# Antibody Fv design against an Acetobacteraceae DUF4174 domain-containing protein

Target: MALGLMTLMGATQSPSRLVIVVGQPNDPRVIQQHATLDQDAAALRERDVVVRGMTPEAAQHEWPDPGDKPEVIFEVLLIGKDGGVKLRRTTPVASSEITRLIDTMPMRQREMK

Starting Fv (heavy chain H: and light chain L:, each numbered sequentially): VH: QVQLLQSGAELVRPGASVTLSCKASGYTFIFSTIHWVKQTPVRGLDWIGAFNLISDYTASNQKVKGRAILTADKSSSTAYMELRSLTSEDSAVYYCTRQKLGGIMDVWGTGTTVTVSS VL: DVLMTQTPLSLPVSLGGQASISCRSSQSLVSDDGESSLEWYLQKPGQSPKLLIYKGSKRFSGVPDRFSGSGSGTDFTLKISRVETEDLGVYYCFQRAQYTRTFGGGTKLEIK

This is the structural model for those sequences.
């Protein structure tokens, strides 16, 4: 029963790659991007991808790479396991483009061996 | 102003456990990864582990695997490292440092000195 | 784990002189974006470490241009021109090409 269940505190799963969809929740591009990613969830999960949404305000406030930023309305970013930005687009991106990009990465290629 | 405030010095006995805290302020805690780094005079800096607050993934190096438990309280913007079964080799200064999403380790805490003695 | 080897361990220099610190990794540090996942940190006496260089050669905000990083793959160099007293401390290279990060053993920069 429930007494036998033990949650390992500090236990680790696979490290994650992140796909961040920046935009207002009602933005049609945000809706389209999430729908596209959801349809290919198995392929993304197999590559350790976690998908998250952010509003433009949150992204602009917390996102790295300061420089002079124009107003951001919609973006899609891929963050690698090393924490670096691997892809940054201002229009929706096909899941296959994301998975193909990941498959070229040295860390991904080591994982597949 | 971004800050990481670490808990005060600890004096502990071998075999005991210690929990170190790292309270973040001045930025959005959950869009970052907190790293823990050990420092001794002999070995210099050693990366201990990290807690990615976006994905909730945690990892630690092989030297402390199983003894180091990394947790966080997102509501108080505080990261924790519990280190169990302490030996004299665990006597060190321990730093927390944050990595912004898509960024680098740019802000460091002030360090917590842990002394393990019989 | 990626082994990071720094040389020298101790580097005495004259004020105004030049310092050169080597860092070698046991594996390539070329990351997923083709850049080198190599950083340099300085820890001054009594202070927390501070980032100097990232991606092998890029200076972090506020770092004087007398600090320069070079190299790629497995072989990296940090050069400091016109060494000042504020540059004294221990320099560490650091890799994040692998998920498990590692530091080099450190190089103590000190006055002759």
């Amino acid at each position: 029963m429930a007494l036998g269940l033990m949650t390992l505190m500090g236990a680790t799963q696979s490290p994650s790659r992140l796909v961040i969809v920046v935009g207002q929740p009602n933005d049609p591009r945000v809706i389209q991007q999430h729908a596209t990613l959801d349809q290919d969830a198995a392929a993304l999960r197999e590559r350790d991808v976690v998908v998250r949404g952010m509003t433009p305000e949150a992204a602009q406030h917390e996102w790295p790479d300061p420089g002079d930023k124009p107003e951001v309305i919609f973006e899609v970013l891929l963050i690698g396991k090393d924490g670096g930005v691997k892809l940054r687009r201002t229009t929706p991106v096909a899941s296959s483009e994301i998975t193909r990009l990941i498959d070229t990465m040295p860390m991904r290629q080591r994982e597949m061996k | 102003q971004v800050q990481l405030l670490q808990s005060g010095a600890e004096l502990v006995r071998p075999g005991a456990s210690v929990t170190l805290s790292c309270k973040a302020s001045g930025y959005t805690f959950i869009f970052s990864t907190i790293h823990w780094v050990k420092q001794t005079p002999v070995r210099g800096l050693d990366w201990i582990g990290a807690f990615n607050l976006i994905s909730d993934y945690t990892a630690s190096n092989q030297k402390v695997k199983g003894r180091a438990i990394l947790t966080a309280d997102k509501s108080s913007s505080t990261a924790y490292m519990e280190l169990r079964s302490l030996t004299s080799e665990d006597s060190a200064v321990y730093y927390c440092t944050r990595q912004k999403l898509g960024g680098i380790m740019d802000v460091w805490g002030t360090g917590t000195t842990v002394t393990v003695s019989s | 784990d990626v082994l990071m080897t720094q040389t020298p361990l101790s580097l005495p220099v004259s004020l105004g002189g030049q310092a050169s610190i080597s860092c070698r990794s046991s594996q390539s540090l070329v990351s997923d974006d083709g850049e080198s996942s190599l950083e340099w940190y300085l820890q001054k006496p009594g202070q927390s470490p501070k980032l100097l260089i990232y991606k092998g050669s890029k200076r972090f905000s506020g770092v004087p241009d007398r600090f320069s990083g070079s190299g790629s793959g497995t072989d990296f160099t940090l050069k400091i021109s016109r060494v000042e007293t504020e540059d004294l401390g221990v320099y560490y290279c650091f890799q994040r090409a692998q998920y498990t990060r590692t530091f080099g053993g450190g190089t103590k920069l000190e006055i002759k």

All structures and binding changes here are computed predictions, not experimental observations.

Step 1. H:Ser55 to His is paired with L:Tyr99 to Phe, with the starting design as the reference. The serine grazes target Ser16, Leu18 and Arg52, and the tyrosine rests on target Pro15. If both are introduced, binding is predicted to weaken sharply. The variant has no reliable docked structure. Histidine may be too bulky here, but the loss cannot be assigned to either mutation.

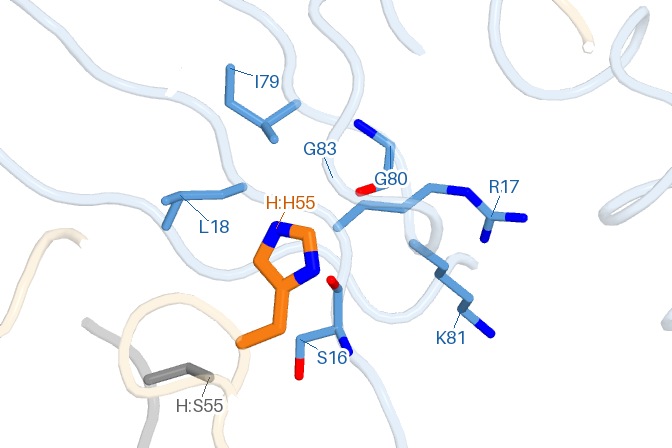
H:Ser55 to His near target Ser16, Leu18 and Ile79, with the old side chain gray, the new one orange and target residues blue. Each close-up shows one of several predicted models, with close polar atoms joined by dashes; the text counts only contacts that most of the models share.

Step 2. H:Phe31 to Asp comes with H:Tyr57 to Trp. The phenylalanine lies against target Met54 and Glu62, while the tyrosine covers target Gln13 to Pro15 and hydrogen-bonds to the Gln13 backbone. The computed call is strongly unfavorable, and the complex is left uncertain. Aspartate would trade ring packing for a negative charge near Glu62, and tryptophan may fit the loop poorly.

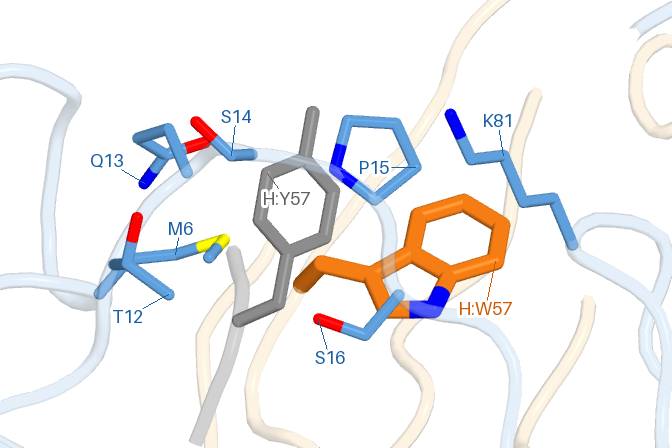
H:Tyr57 to Trp with target Gln13, Ser14 and Pro15.

Step 3. H:Thr28 to Glu is combined with L:Tyr99 to Lys. The threonine contacts target Glu62, including through a backbone hydrogen bond, and the tyrosine sits on target Pro15. The predicted consequence is greatly weakened binding. With no dependable placement to inspect, repulsion from Glu62 and loss of the ring on Pro15 are both plausible causes.

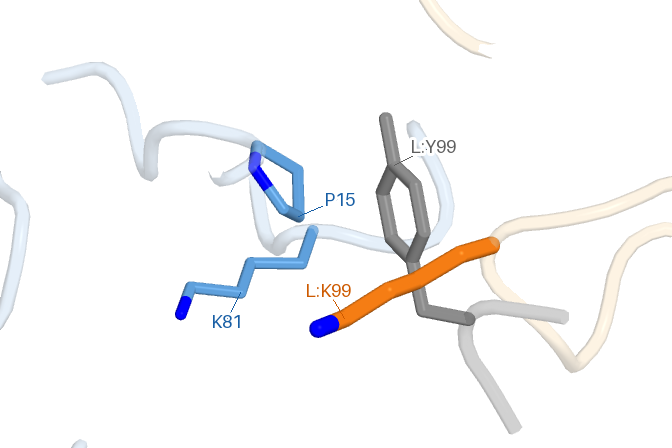
L:Tyr99 to Lys with target Pro15 and Lys81.

Step 4. H:Leu101 to Phe alters a CDR-H3 residue that nestles against Ile20 and Ile79 on the target's strands. Relative to the reference, it is predicted to be highly detrimental, and no clear binding mode emerges. Since phenylalanine is also hydrophobic, this patch probably selects for size and shape as well.

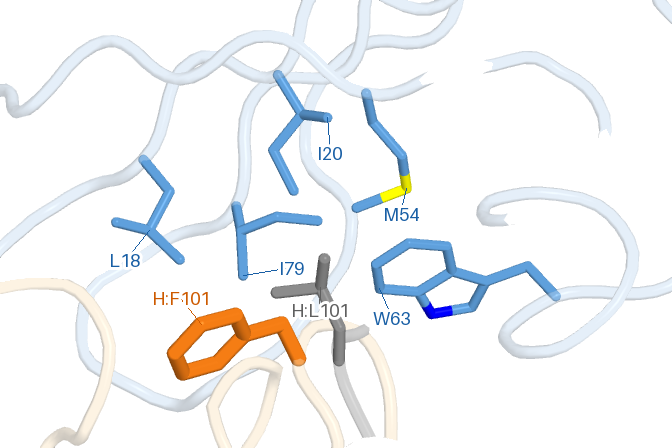
H:Leu101 to Phe among target Leu18, Ile20, Trp63 and Ile79.

Step 5. H:Tyr57 to Phe accompanies L:Arg101 to Lys. The tyrosine hydrogen-bonds to the target Gln13 backbone, and the arginine brushes target Lys81 and Asp82. If both are made, binding is expected to weaken. The docking is again uncertain. Phenylalanine lacks the hydroxyl and lysine offers fewer hydrogen-bond donors than arginine, but neither effect is isolated.

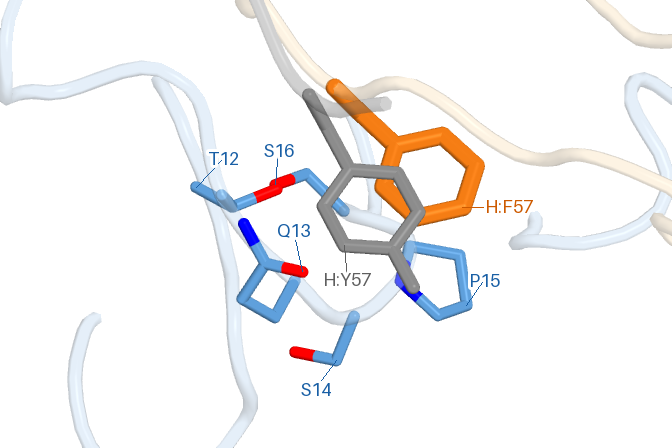
H:Tyr57 to Phe beside target Gln13, Ser14 and Pro15.

Step 6. L:Ser31 to Thr joins L:Arg96 to Pro. The serine lightly touches target Asp82, Lys86 and Pro106, and the arginine hydrogen-bonds to the Asp82 backbone. The pair is evaluated as strongly unfavorable for predicted binding, with no trustworthy structure. Proline cannot donate that bond and may distort CDR-L3, though threonine could also contribute.

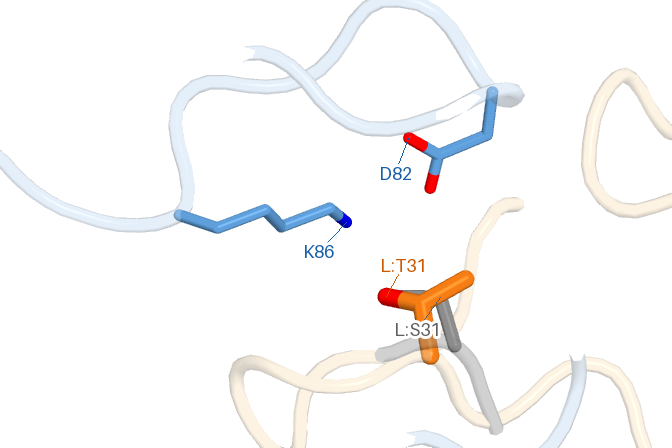
L:Ser31 to Thr near target Asp82 and Lys86, overlaid on the reference's pose.

Step 7. H:Leu101 to Glu is made with L:Ser31 to Asn. The leucine contacts target Ile20 and Ile79, while the serine only skims target Asp82, Lys86 and Pro106. The modelled consequence is much weaker binding, without a settled orientation. Placing a carboxylate against hydrophobic side chains is probably costly, although the asparagine's share is unknown.

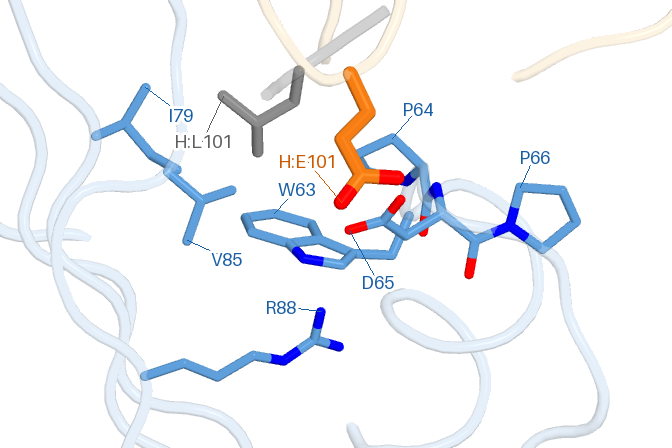
H:Leu101 to Glu near target Trp63, Ile79 and Val85, overlaid on the reference's pose.

Step 8. H:Tyr57 to Phe and H:Leu101 to Phe are applied together, replacing the residues on target Gln13 to Pro15 and on target Ile20 and Ile79, respectively. The combination is predicted to be highly detrimental, and its placement is unresolved. H:Phe101 alone gave a large loss in step 4, so it could account for this one.

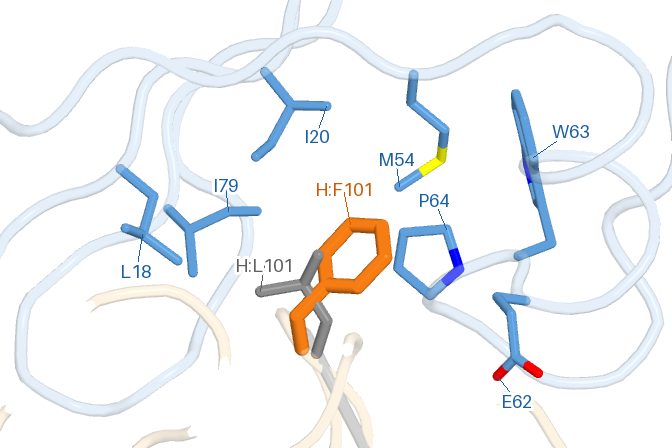
H:Leu101 to Phe with target Ile20, Met54, Trp63 and Ile79.

Step 9. H:Tyr57 to Ser is paired with H:Ile104 to Leu. The tyrosine lies along target Gln13 to Pro15, and the isoleucine has no persistent target contact. If both are introduced, binding is predicted to improve, and this variant becomes the reference. H:Ser57 meets target Thr12, H:Ser55 now packs against target Val50, and H:Leu104 still makes no lasting contact. The tyrosine's contacts are therefore dispensable here. A smaller residue may let CDR-H2 settle closer, but an indirect effect of H:Leu104 is also possible.

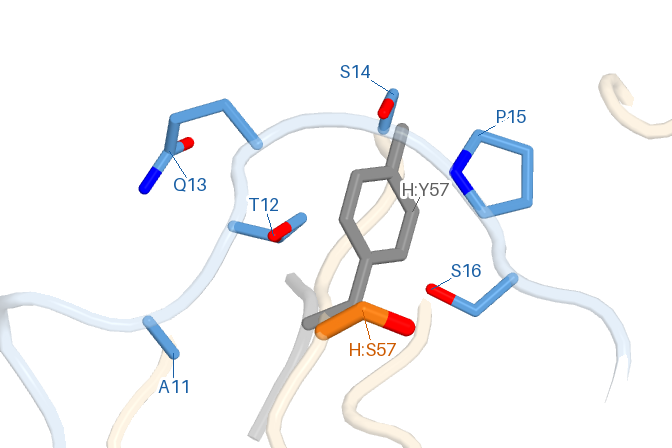
H:Tyr57 to Ser along the target loop from Ala11 to Ser16.

Step 10. H:Ser55 to Asn and H:Ser57 to Asn replace serines that touch target Val50 and Thr12, respectively. The computed call is unfavorable, so the serines stay. Both asparagines hydrogen-bond to target Ser16, H:Asn57 also bonds to the Ser14 backbone, and H:Asn55 retains Val50. H:Ile54 gains packing on target Arg52. These contacts do not explain the loss; the amides may cost more to strip of water than their bonds return.

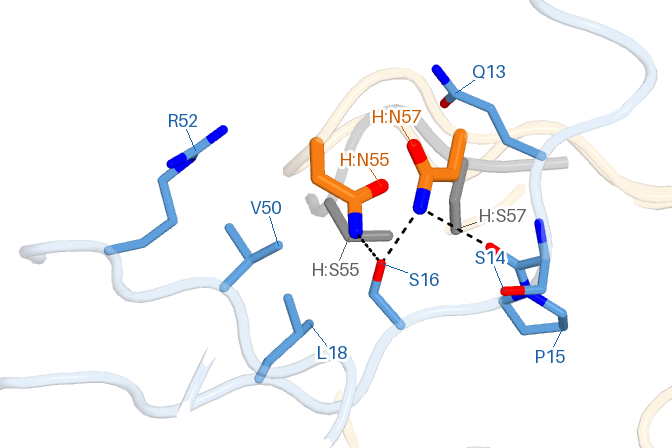
H:Ser55 to Asn and H:Ser57 to Asn with target Ser14, Ser16, Val50 and Arg52.

Step 11. H:Ile54 to Gly comes with H:Gly102 to Asn. The isoleucine leans on target Leu18 and makes a backbone hydrogen bond to target Arg52, while the glycine just reaches target Gly83 and Val85. The predicted consequence is greatly weakened binding, with no convincing complex. One mutation removes hydrophobic packing and the other may crowd the target loop, so either could be responsible.

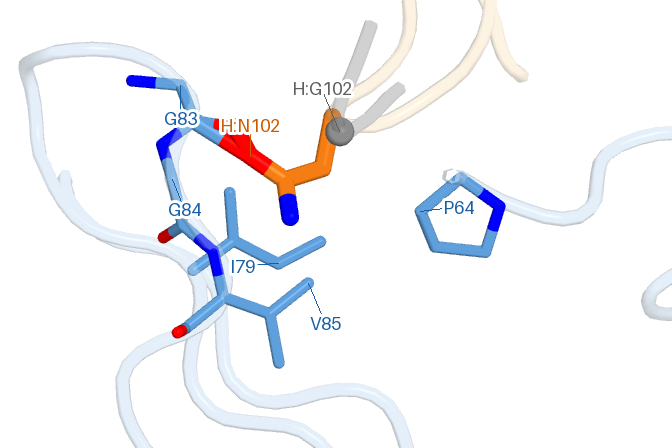
H:Gly102 to Asn near target Gly83, Gly84 and Val85.

Step 12. L:Asp32 to Gly removes a side chain that salt-bridges target Lys86, touches Met105 and Pro106, and sits near the like charge of Asp82. It is predicted to be roughly neutral, and the reference is unchanged. Glycine keeps only faint contact with Lys86, Met105 and Pro106, while H:Ser57 gains a hydrogen bond to target Ser16. Relief from Asp82 repulsion may offset the lost salt bridge.

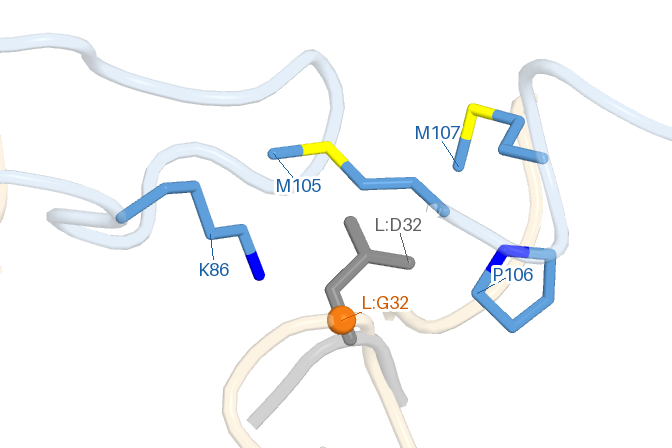
L:Asp32 to Gly with target Lys86, Met105 and Pro106.

Step 13. H:Leu101 to Ile is combined with L:Asp33 to Glu. The leucine now packs against target Ile20, Trp63 and Ile79, and the aspartate scarcely reaches target Lys86. If both are made, binding is expected to improve, and both are carried forward. H:Ile101 keeps the same partners, L:Glu33 packs and salt-bridges with Lys86 despite nearing target Asp82, and H:Ser57 bonds to target Ser16. Glutamate's longer reach is a plausible cause, though isoleucine may also fit better.

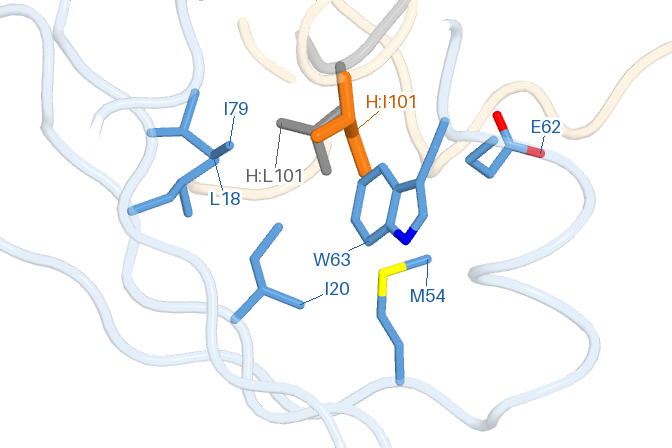
H:Leu101 to Ile among target Ile20, Trp63 and Ile79.

Step 14. H:Phe31 to Tyr adds a hydroxyl to the ring lying on target Met54 and on Ala58 and Glu62 of a target helix. The computed call is favorable, and the mutation is kept. Tyrosine packs against the same residues, so the contacts leave the gain unexplained. Its hydroxyl may suit the polar surroundings of Glu62.

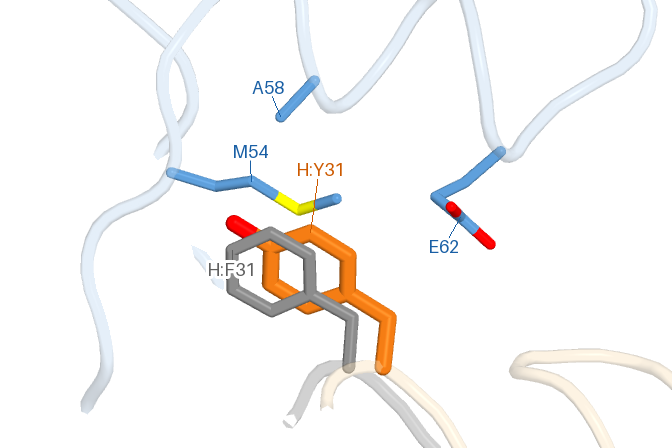
H:Phe31 to Tyr against target Met54, Ala58 and Glu62.

The best design carries H:Phe31 to Tyr, H:Tyr57 to Ser, H:Leu101 to Ile, H:Ile104 to Leu and L:Asp33 to Glu. Its interface is confidently modelled, and it is predicted to bind far better than the start.

Final Fv: VH: QVQLLQSGAELVRPGASVTLSCKASGYTFIYSTIHWVKQTPVRGLDWIGAFNLISDSTASNQKVKGRAILTADKSSSTAYMELRSLTSEDSAVYYCTRQKIGGLMDVWGTGTTVTVSS VL: DVLMTQTPLSLPVSLGGQASISCRSSQSLVSDEGESSLEWYLQKPGQSPKLLIYKGSKRFSGVPDRFSGSGSGTDFTLKISRVETEDLGVYYCFQRAQYTRTFGGGTKLEIK

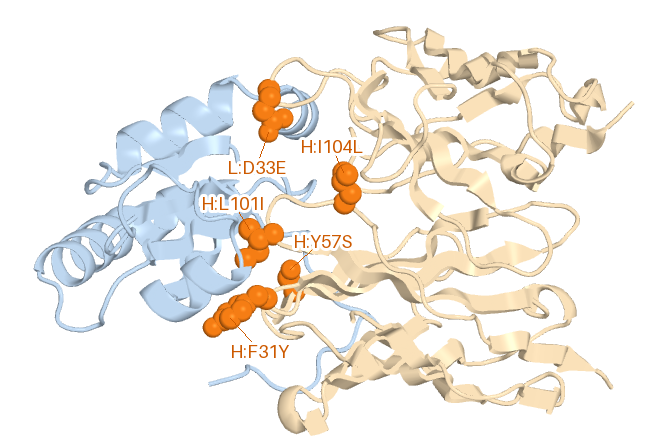
The final complex, with the target pale blue, the binder pale orange and side chains that differ from the start as orange spheres.

Against this target, the predictions favor a leucine-sized aliphatic residue at H:101 for target Ile20, Trp63 and Ile79, and an aromatic at H:31, preferably tyrosine, for target Met54, Ala58 and Glu62. In CDR-H2 they favor H:Ile54 on target Leu18 and small polar residues at H:55 and H:57 near target Ser16.

Charged partners surround this packing in the final model: H:Asp56 with target Arg52, H:Lys100 with target Glu62, and L:Glu33 and L:Asp32 with target Lys86, although L:Asp32 appears dispensable. H:Thr28 bonds to Glu62, L:Tyr99 covers target Pro15, and H:Gln99, H:Gly102, L:Arg96 and L:Arg101 hold the target backbone from Lys81 to Gly83.

The clearest mutation to avoid is phenylalanine at H:101. Paired mutations also argue, less directly, against a charge there, acids facing Glu62, larger residues replacing the H:55 and H:57 serines or H:Gly102, glycine at H:54 and proline at L:96.